# Nanobody design against a Bacillales 5-bromo-4-chloroindolyl phosphate hydrolysis family protein

Target sequence: DYRYVQSQLHHAHTKIRTILKSFINIRSIKDFRQVNDIYRISRSIHTSIKQRPAMFFKVESFFYSHLDNALNLVDSYTRLARMPRKSQDEKLKLEQTRITLDEIKRTLIAGLKRLNEEDYERLDVEIELNRLEQQRRHNN

Starting nanobody, numbered sequentially along the chain: QVQLQESGGGLVQAGGSLRLSCVASGRTSSLDIFVWFRQAPGKERKFVAAIRRGETDYAESVKGRFTISRDNAKNTVHLQMNSLKPEDTAVYYCHSIDLSEEEEYWGKGTQVTVSS

The two are predicted to dock like this:
Amino acid sequence: DYRYVQSQLHHAHTKIRTILKSFINIRSIKDFRQVNDIYRISRSIHTSIKQRPAMFFKVESFFYSHLDNALNLVDSYTRLARMPRKSQDEKLKLEQTRITLDEIKRTLIAGLKRLNEEDYERLDVEIELNRLEQQRRHNN
Amino acid sequence: QVQLQESGGGLVQAGGSLRLSCVASGRTSSLDIFVWFRQAPGKERKFVAAIRRGETDYAESVKGRFTISRDNAKNTVHLQMNSLKPEDTAVYYCHSIDLSEEEEYWGKGTQVTVSS
């Protein structure tokens, strides 16, 4: 069990680094914001499970599918977005892909919220939420 | 290693102004983008403004009131905050990404409090 979660953390780490590499394909700051949000949320889920492996079962789908979906869509979107002289059909496809990226972002946020569920329910004290956010802030 | 240090926060009355600074130190040559985020108590950290290669973007809630700028010679990014409102009260964080090293950096934050 512990070894299994560590293996999943390793594979997820590699995928998250690959998302980071997609920033080289980004031409506009608006596209950067979209991809950066997905990257940061994925990092936060990863960090939370690294520190609390017992909570893996709350976000199994992140490791099994959601991160892969995010990685593939980010790669496809950024490559398509930087192509010159897009037809109207290509522009529509790009917009549909952007919408799907927002859906995946919301799915990732839901996962992060499941990890922080106890803290949200107490919501007069910021101990756990602040700790999670500080972890995200100290990941360098 | 890169370190980011914010300054310029404080207490100000509604309608007032503050200017935040974020100084980058260390191996800063590969830093590509700078972003300001803010976090109110009990809420998630939210995007405020970003600057990359002269291009800027802003959250809708701050457009027209906040201006981000960068002084590359001093490795410093500024956030000029005008017409401040109580809802702007938050800890403001500086964020940057080094694509060469595949690392992200965060400052420790500076508190901005806007009293009505």

All structures and binding changes here are computed predictions, not measurements.

## Binder CDR2 and the end of CDR3

The first candidate carries D57Y in CDR2, and its predicted effect on binding is unfavorable. An acidic side chain becomes a large aromatic one, but neither design can be placed reliably on the target, so contacts cannot explain the loss. The starting design remains the reference, the best design so far and the one on which each edit is made.

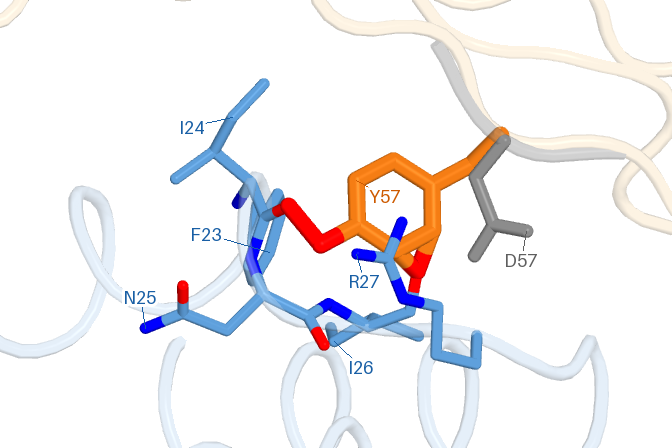
D57Y near target F23, I24, N25, I26 and R27, with the old binder laid onto the new pose (old side chain gray, new one orange, target residues blue). Throughout, dashed lines are the polar contacts of just the one model drawn; some don't hold up in repeat predictions, and the text doesn't count them.

For Y105F in CDR3, the model estimates about the same binding as the reference. The edit removes only a hydroxyl from the ring, and the binder's placement stays uncertain. It is not kept.

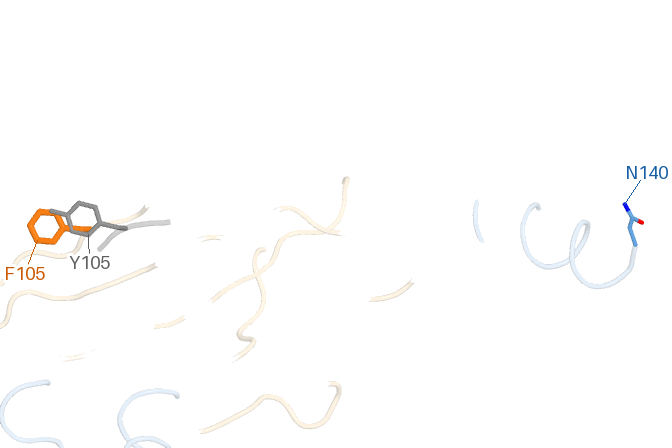
Y105F shown with target N140.

Pairing E102G with Y105F brings essentially no predicted change from the reference. Glycine takes a negative charge out of CDR3 and generally loosens a backbone, but there is still no dependable complex to interpret. Neither edit is kept.

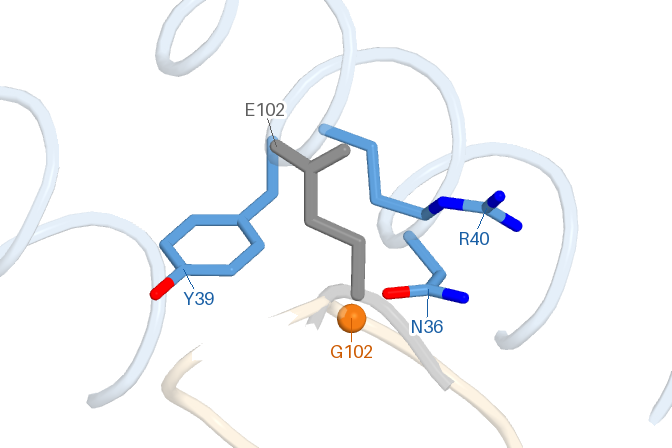
E102G near target N36, Y39 and R40, with the old binder laid onto the new pose.

## Around target I29, F32 and R33

The binder bearing I33T in CDR1 and S100R in CDR3 is predicted to engage the target far more tightly than the reference does. A well-defined complex now appears, with binder T33, smaller and more polar than isoleucine, resting against the ring of target F32. Binder R100 finds no consistent partner. That hints at a role for the threonine, but the effects of the two edits cannot be separated. Both are carried forward in the new reference.

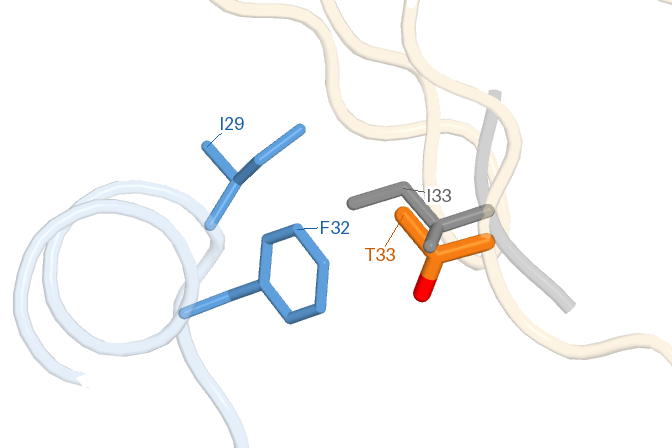
I33T beside target I29 and F32.

A50Y and D57G are evaluated together in CDR2, and the computed call is strongly unfavorable. In the reference, binder A50 and D57 both lie against target I29, and D57 forms a salt bridge with target R33. The candidate has no reliable placement. Tyrosine may crowd a space that suits a methyl group, and glycine cannot pair with the arginine, so either could be responsible. Both are dropped.

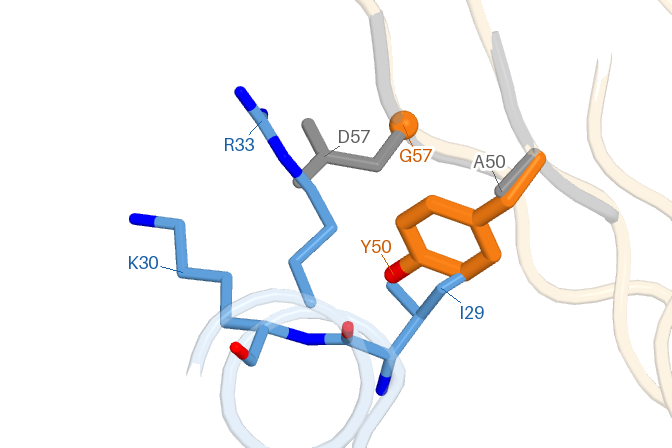
D57G and A50Y near target I29, K30 and R33, with the candidate laid onto the reference pose.

The model estimates that D57I with H95M greatly diminishes binding. The binding geometry again becomes uncertain. Isoleucine could offer target I29 a nonpolar surface, but it has no charge for target R33. Binder H95, in CDR3, only grazes target N36 in the reference, so the salt bridge is the more obvious suspect, though methionine may add to the cost. The reference stands.

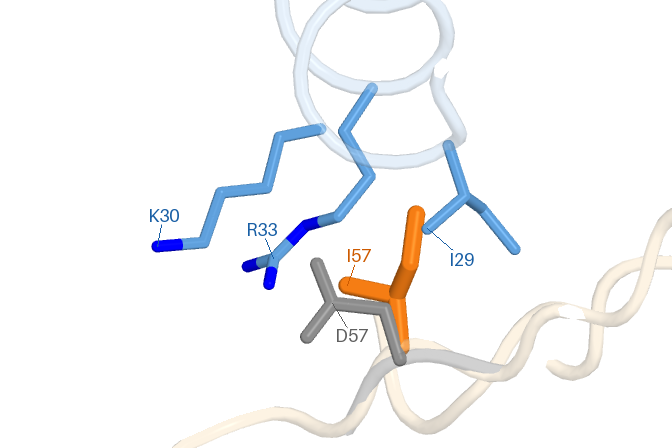
D57I near target I29, K30 and R33, with the candidate laid onto the reference pose.

T33I combined with R52Y is a large predicted regression. In the reference, binder R52 in CDR2 hydrogen bonds to the backbone of target F23 and I26 and leans on target I29 and F32, while binder T33 touches that same phenylalanine. The edited binder has no trustworthy pose. Tyrosine lacks arginine's several hydrogen bond donors, which may matter here, but the return to isoleucine could also contribute. Neither edit is kept.

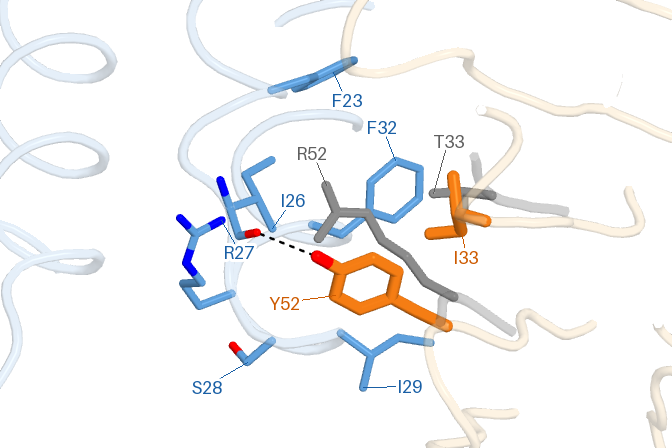
R52Y and T33I with target F23, I26, R27, S28, I29 and F32.

## The CDRs along the target's helices

With E104K in CDR3, the binder is expected to hold the target far less tightly than the reference does. Binder E104 sits against target Y39 and forms a salt bridge with target R43, whereas the lysine version cannot be placed with confidence. A positive charge facing that arginine probably turns attraction into repulsion. The glutamate stays.

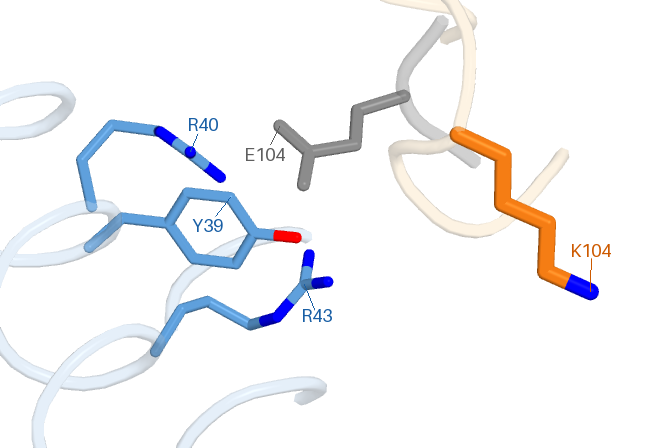
E104K near target Y39, R40 and R43, with the candidate laid onto the reference pose.

For I51L in CDR2, the predicted effect on binding is strongly unfavorable. Binder I51 makes only a glancing contact with target I29, yet with leucine the complex is no longer well defined. So slight a contact does not explain the result. The isoleucine may help position the binder's neighboring A50 and R52, and it is retained.

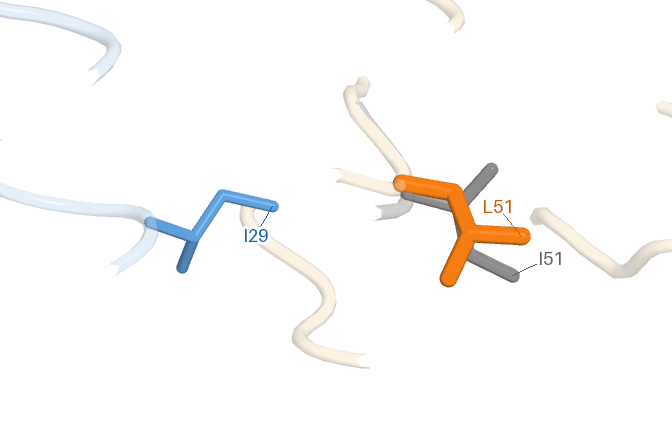
I51L near target I29, with the candidate laid onto the reference pose.

By the model's estimate, D57I together with L99I in CDR3 sharply weakens binding. Here the new contacts can be read: binder I57 lies against target I29 and K30, but the salt bridge to target R33 is gone. Binder R52 also loses its hydrogen bond to the backbone of target F23. Binder I99 covers target F23 and I24 just as leucine does. The likely reading is that nonpolar contact at position 57 cannot replace the charge pair. The candidate is set aside.

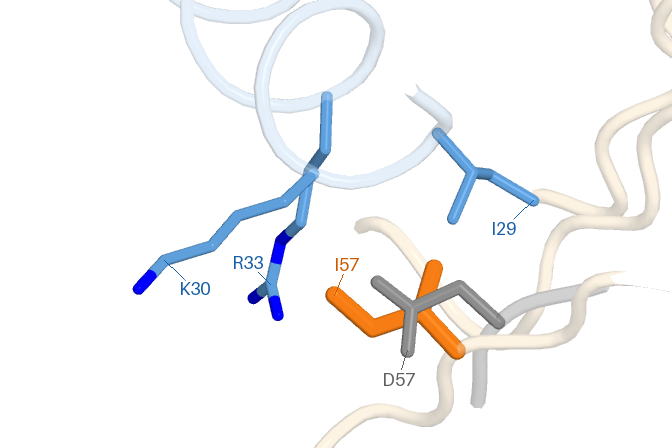
D57I beside target I29, K30 and R33.

V35A in CDR1, paired with L99I, is a predicted improvement on the reference. Binder I99 keeps the contacts with target F23 and I24, while A35 hardly reaches target F32, which the valine presses against. Elsewhere, binder R52 trades its contact with target I29 and its hydrogen bond to the F23 backbone for packing and a backbone hydrogen bond at target R27. Binder H95 gains a hydrogen bond to target N36, and binder I97 leaves target F32.

The smaller alanine may let the surfaces settle differently, although neither edit is tested alone. The result also points to D57I as the likelier problem in the previous candidate. V35A and L99I both join the reference.

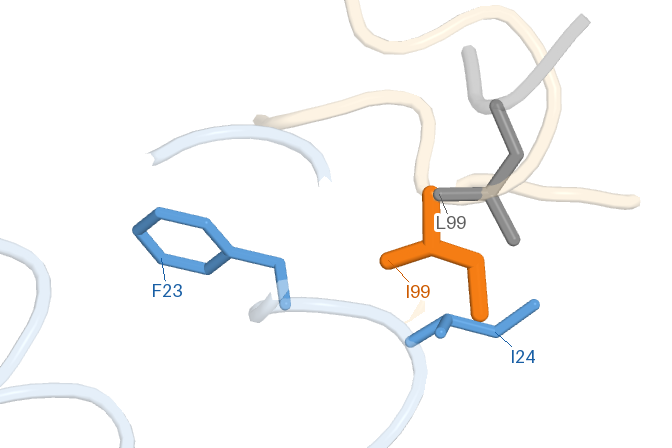
L99I beside target F23 and I24.

## Target R17, R33 and R43

The candidate bearing D57V and E103K is predicted to bind far less tightly than the reference. The edits remove the acidic partners of two salt bridges, binder D57 with target R33 and binder E103 in CDR3 with target R17, and no reliable complex remains. Valine is uncharged and lysine may repel the arginine, so both could hurt. Neither is carried forward.

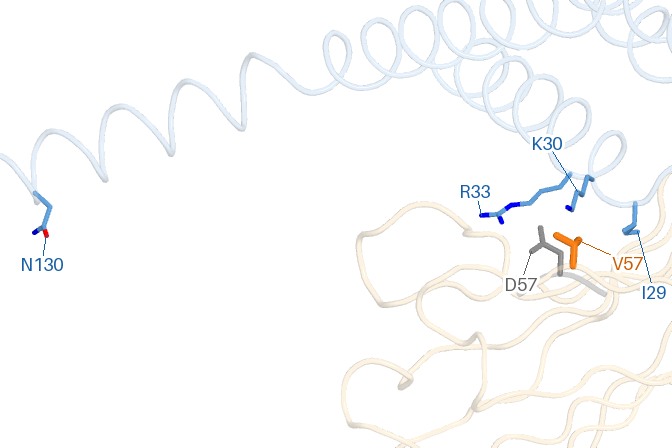
D57V with target I29, K30, R33 and N130.

A59L in CDR2 and E104W are assessed as a pair, and the computed verdict is unfavorable. Binder position 59 only brushes target R33 with either side chain. Binder W104 spreads across target Y39, R40 and R43, but gives up glutamate's hydrogen bond to Y39 and salt bridge with R43. As with E104K, this suggests that the site prefers an acid.

Other contacts shift too. The salt bridge with target R17 passes from binder E103 to E102, which stops packing against target K21. Binder I97 reaches target Y39, and binder R52 no longer rests on target R27. The reference is unchanged.

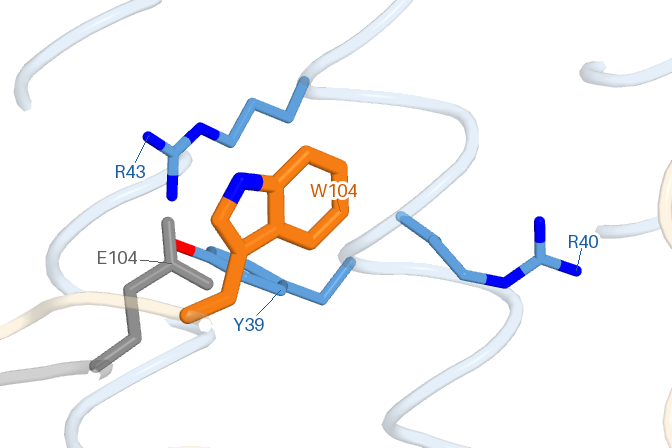
E104W beside target Y39, R40 and R43.

## The target's nonpolar patch and its rim

The model estimates that A50G diminishes binding. Without its methyl group, binder position 50 nearly loses touch with target I29. Binder R52 picks up contact with that isoleucine and binder I97 with target F32, but the salt bridge from binder E103 to target R17 is lost. Taken with the earlier tyrosine candidate, this suggests a small space that alanine fills well, and alanine stays.

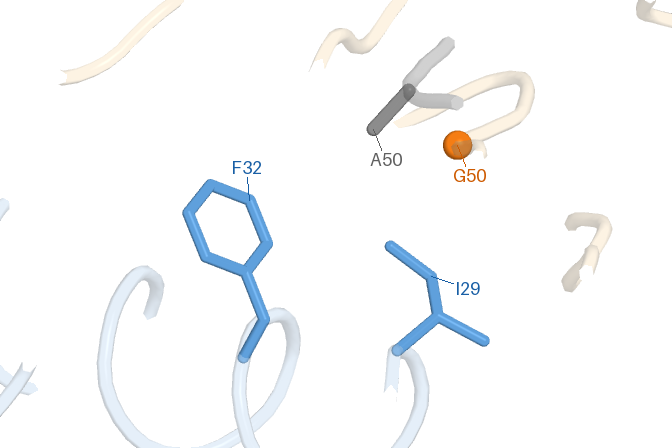
A50G beside target I29 and F32.

I99P in CDR3 registers as a predicted improvement on the reference. Proline lies against target F23 and I24, as isoleucine does, so the contacts do not account for the gain. Its ring restricts the backbone and may hold the loop in a suitable shape while still offering a nonpolar face. This candidate becomes the reference.

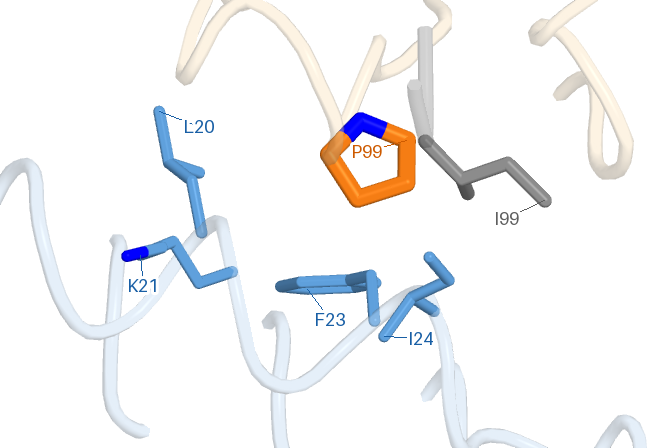
I99P with target L20, K21, F23 and I24.

With A59K, the binder is expected to engage the target about as tightly as the reference does. Alanine's contact with target R33 is marginal, and lysine makes no lasting contact at all. The position probably lies too far out on the rim to matter much, and the edit is not kept.

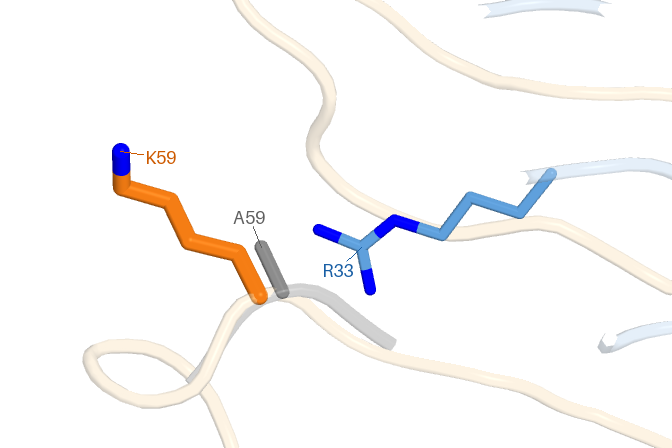
A59K near target R33.

T33F is evaluated in CDR1, and the predicted call is unfavorable. Binder F33 meets target F32, as threonine does, but the surrounding contacts rearrange. Binder R52 shifts its packing from target R27 to F32, binder E102 replaces E103 as the partner of target R17, and binder E104 loses its hydrogen bond to target Y39. The bulky ring may nudge the whole binder out of position. Threonine is retained.

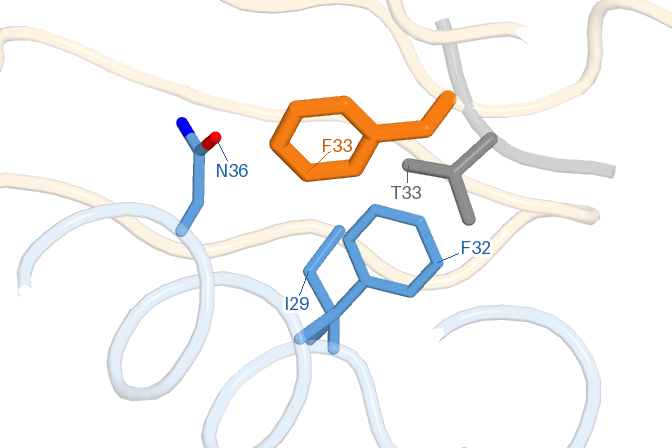
T33F with target I29, F32 and N36.

## The whole interface

The best design overall carries I33T, V35A, L99P (by way of isoleucine) and S100R. It has a confidently modelled interface and is predicted to bind far better than the starting nanobody.

Final sequence: QVQLQESGGGLVQAGGSLRLSCVASGRTSSLDTFAWFRQAPGKERKFVAAIRRGETDYAESVKGRFTISRDNAKNTVHLQMNSLKPEDTAVYYCHSIDPREEEEYWGKGTQVTVSS

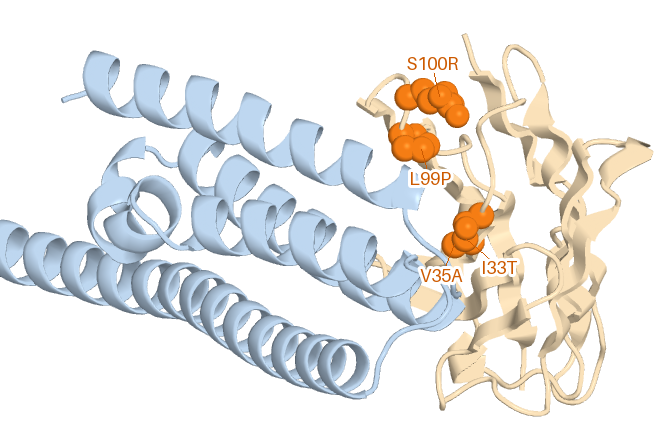
The final complex, with the target pale blue, the binder pale orange and the side chains that differ from the start as orange spheres.

The predictions favor compact side chains against the target's nonpolar patch: binder T33 on target F32, A50 on target I29 and F32, and P99 on target F23 and I24, alongside binder I97 on target L20 and F23. At the adjoining target loop, binder R52 hydrogen bonds to the backbone of I26 and R27, and binder E55 does the same at target I29. Aromatic framework residues add packing, with binder F37 and W106 against target R40 and binder F47 against target R33.

They also favor acids facing the target's basic residues. Binder D57 pairs with target R33, E103 with target R17, and E104 with target R43 while also bonding to target Y39. Binder E102 pairs with target K21, though it is edited only before a clear pose emerges. Binder A35 and R100 each arrive with another edit, so their individual value is unknown.

The changes to avoid, on these predictions, are replacing the acid at binder position 57 or 104, putting a large ring at 33, moving away from alanine at 50, and even the conservative swap to leucine at 51. Binder R52 and E103 also look worth preserving, although that evidence comes from paired edits.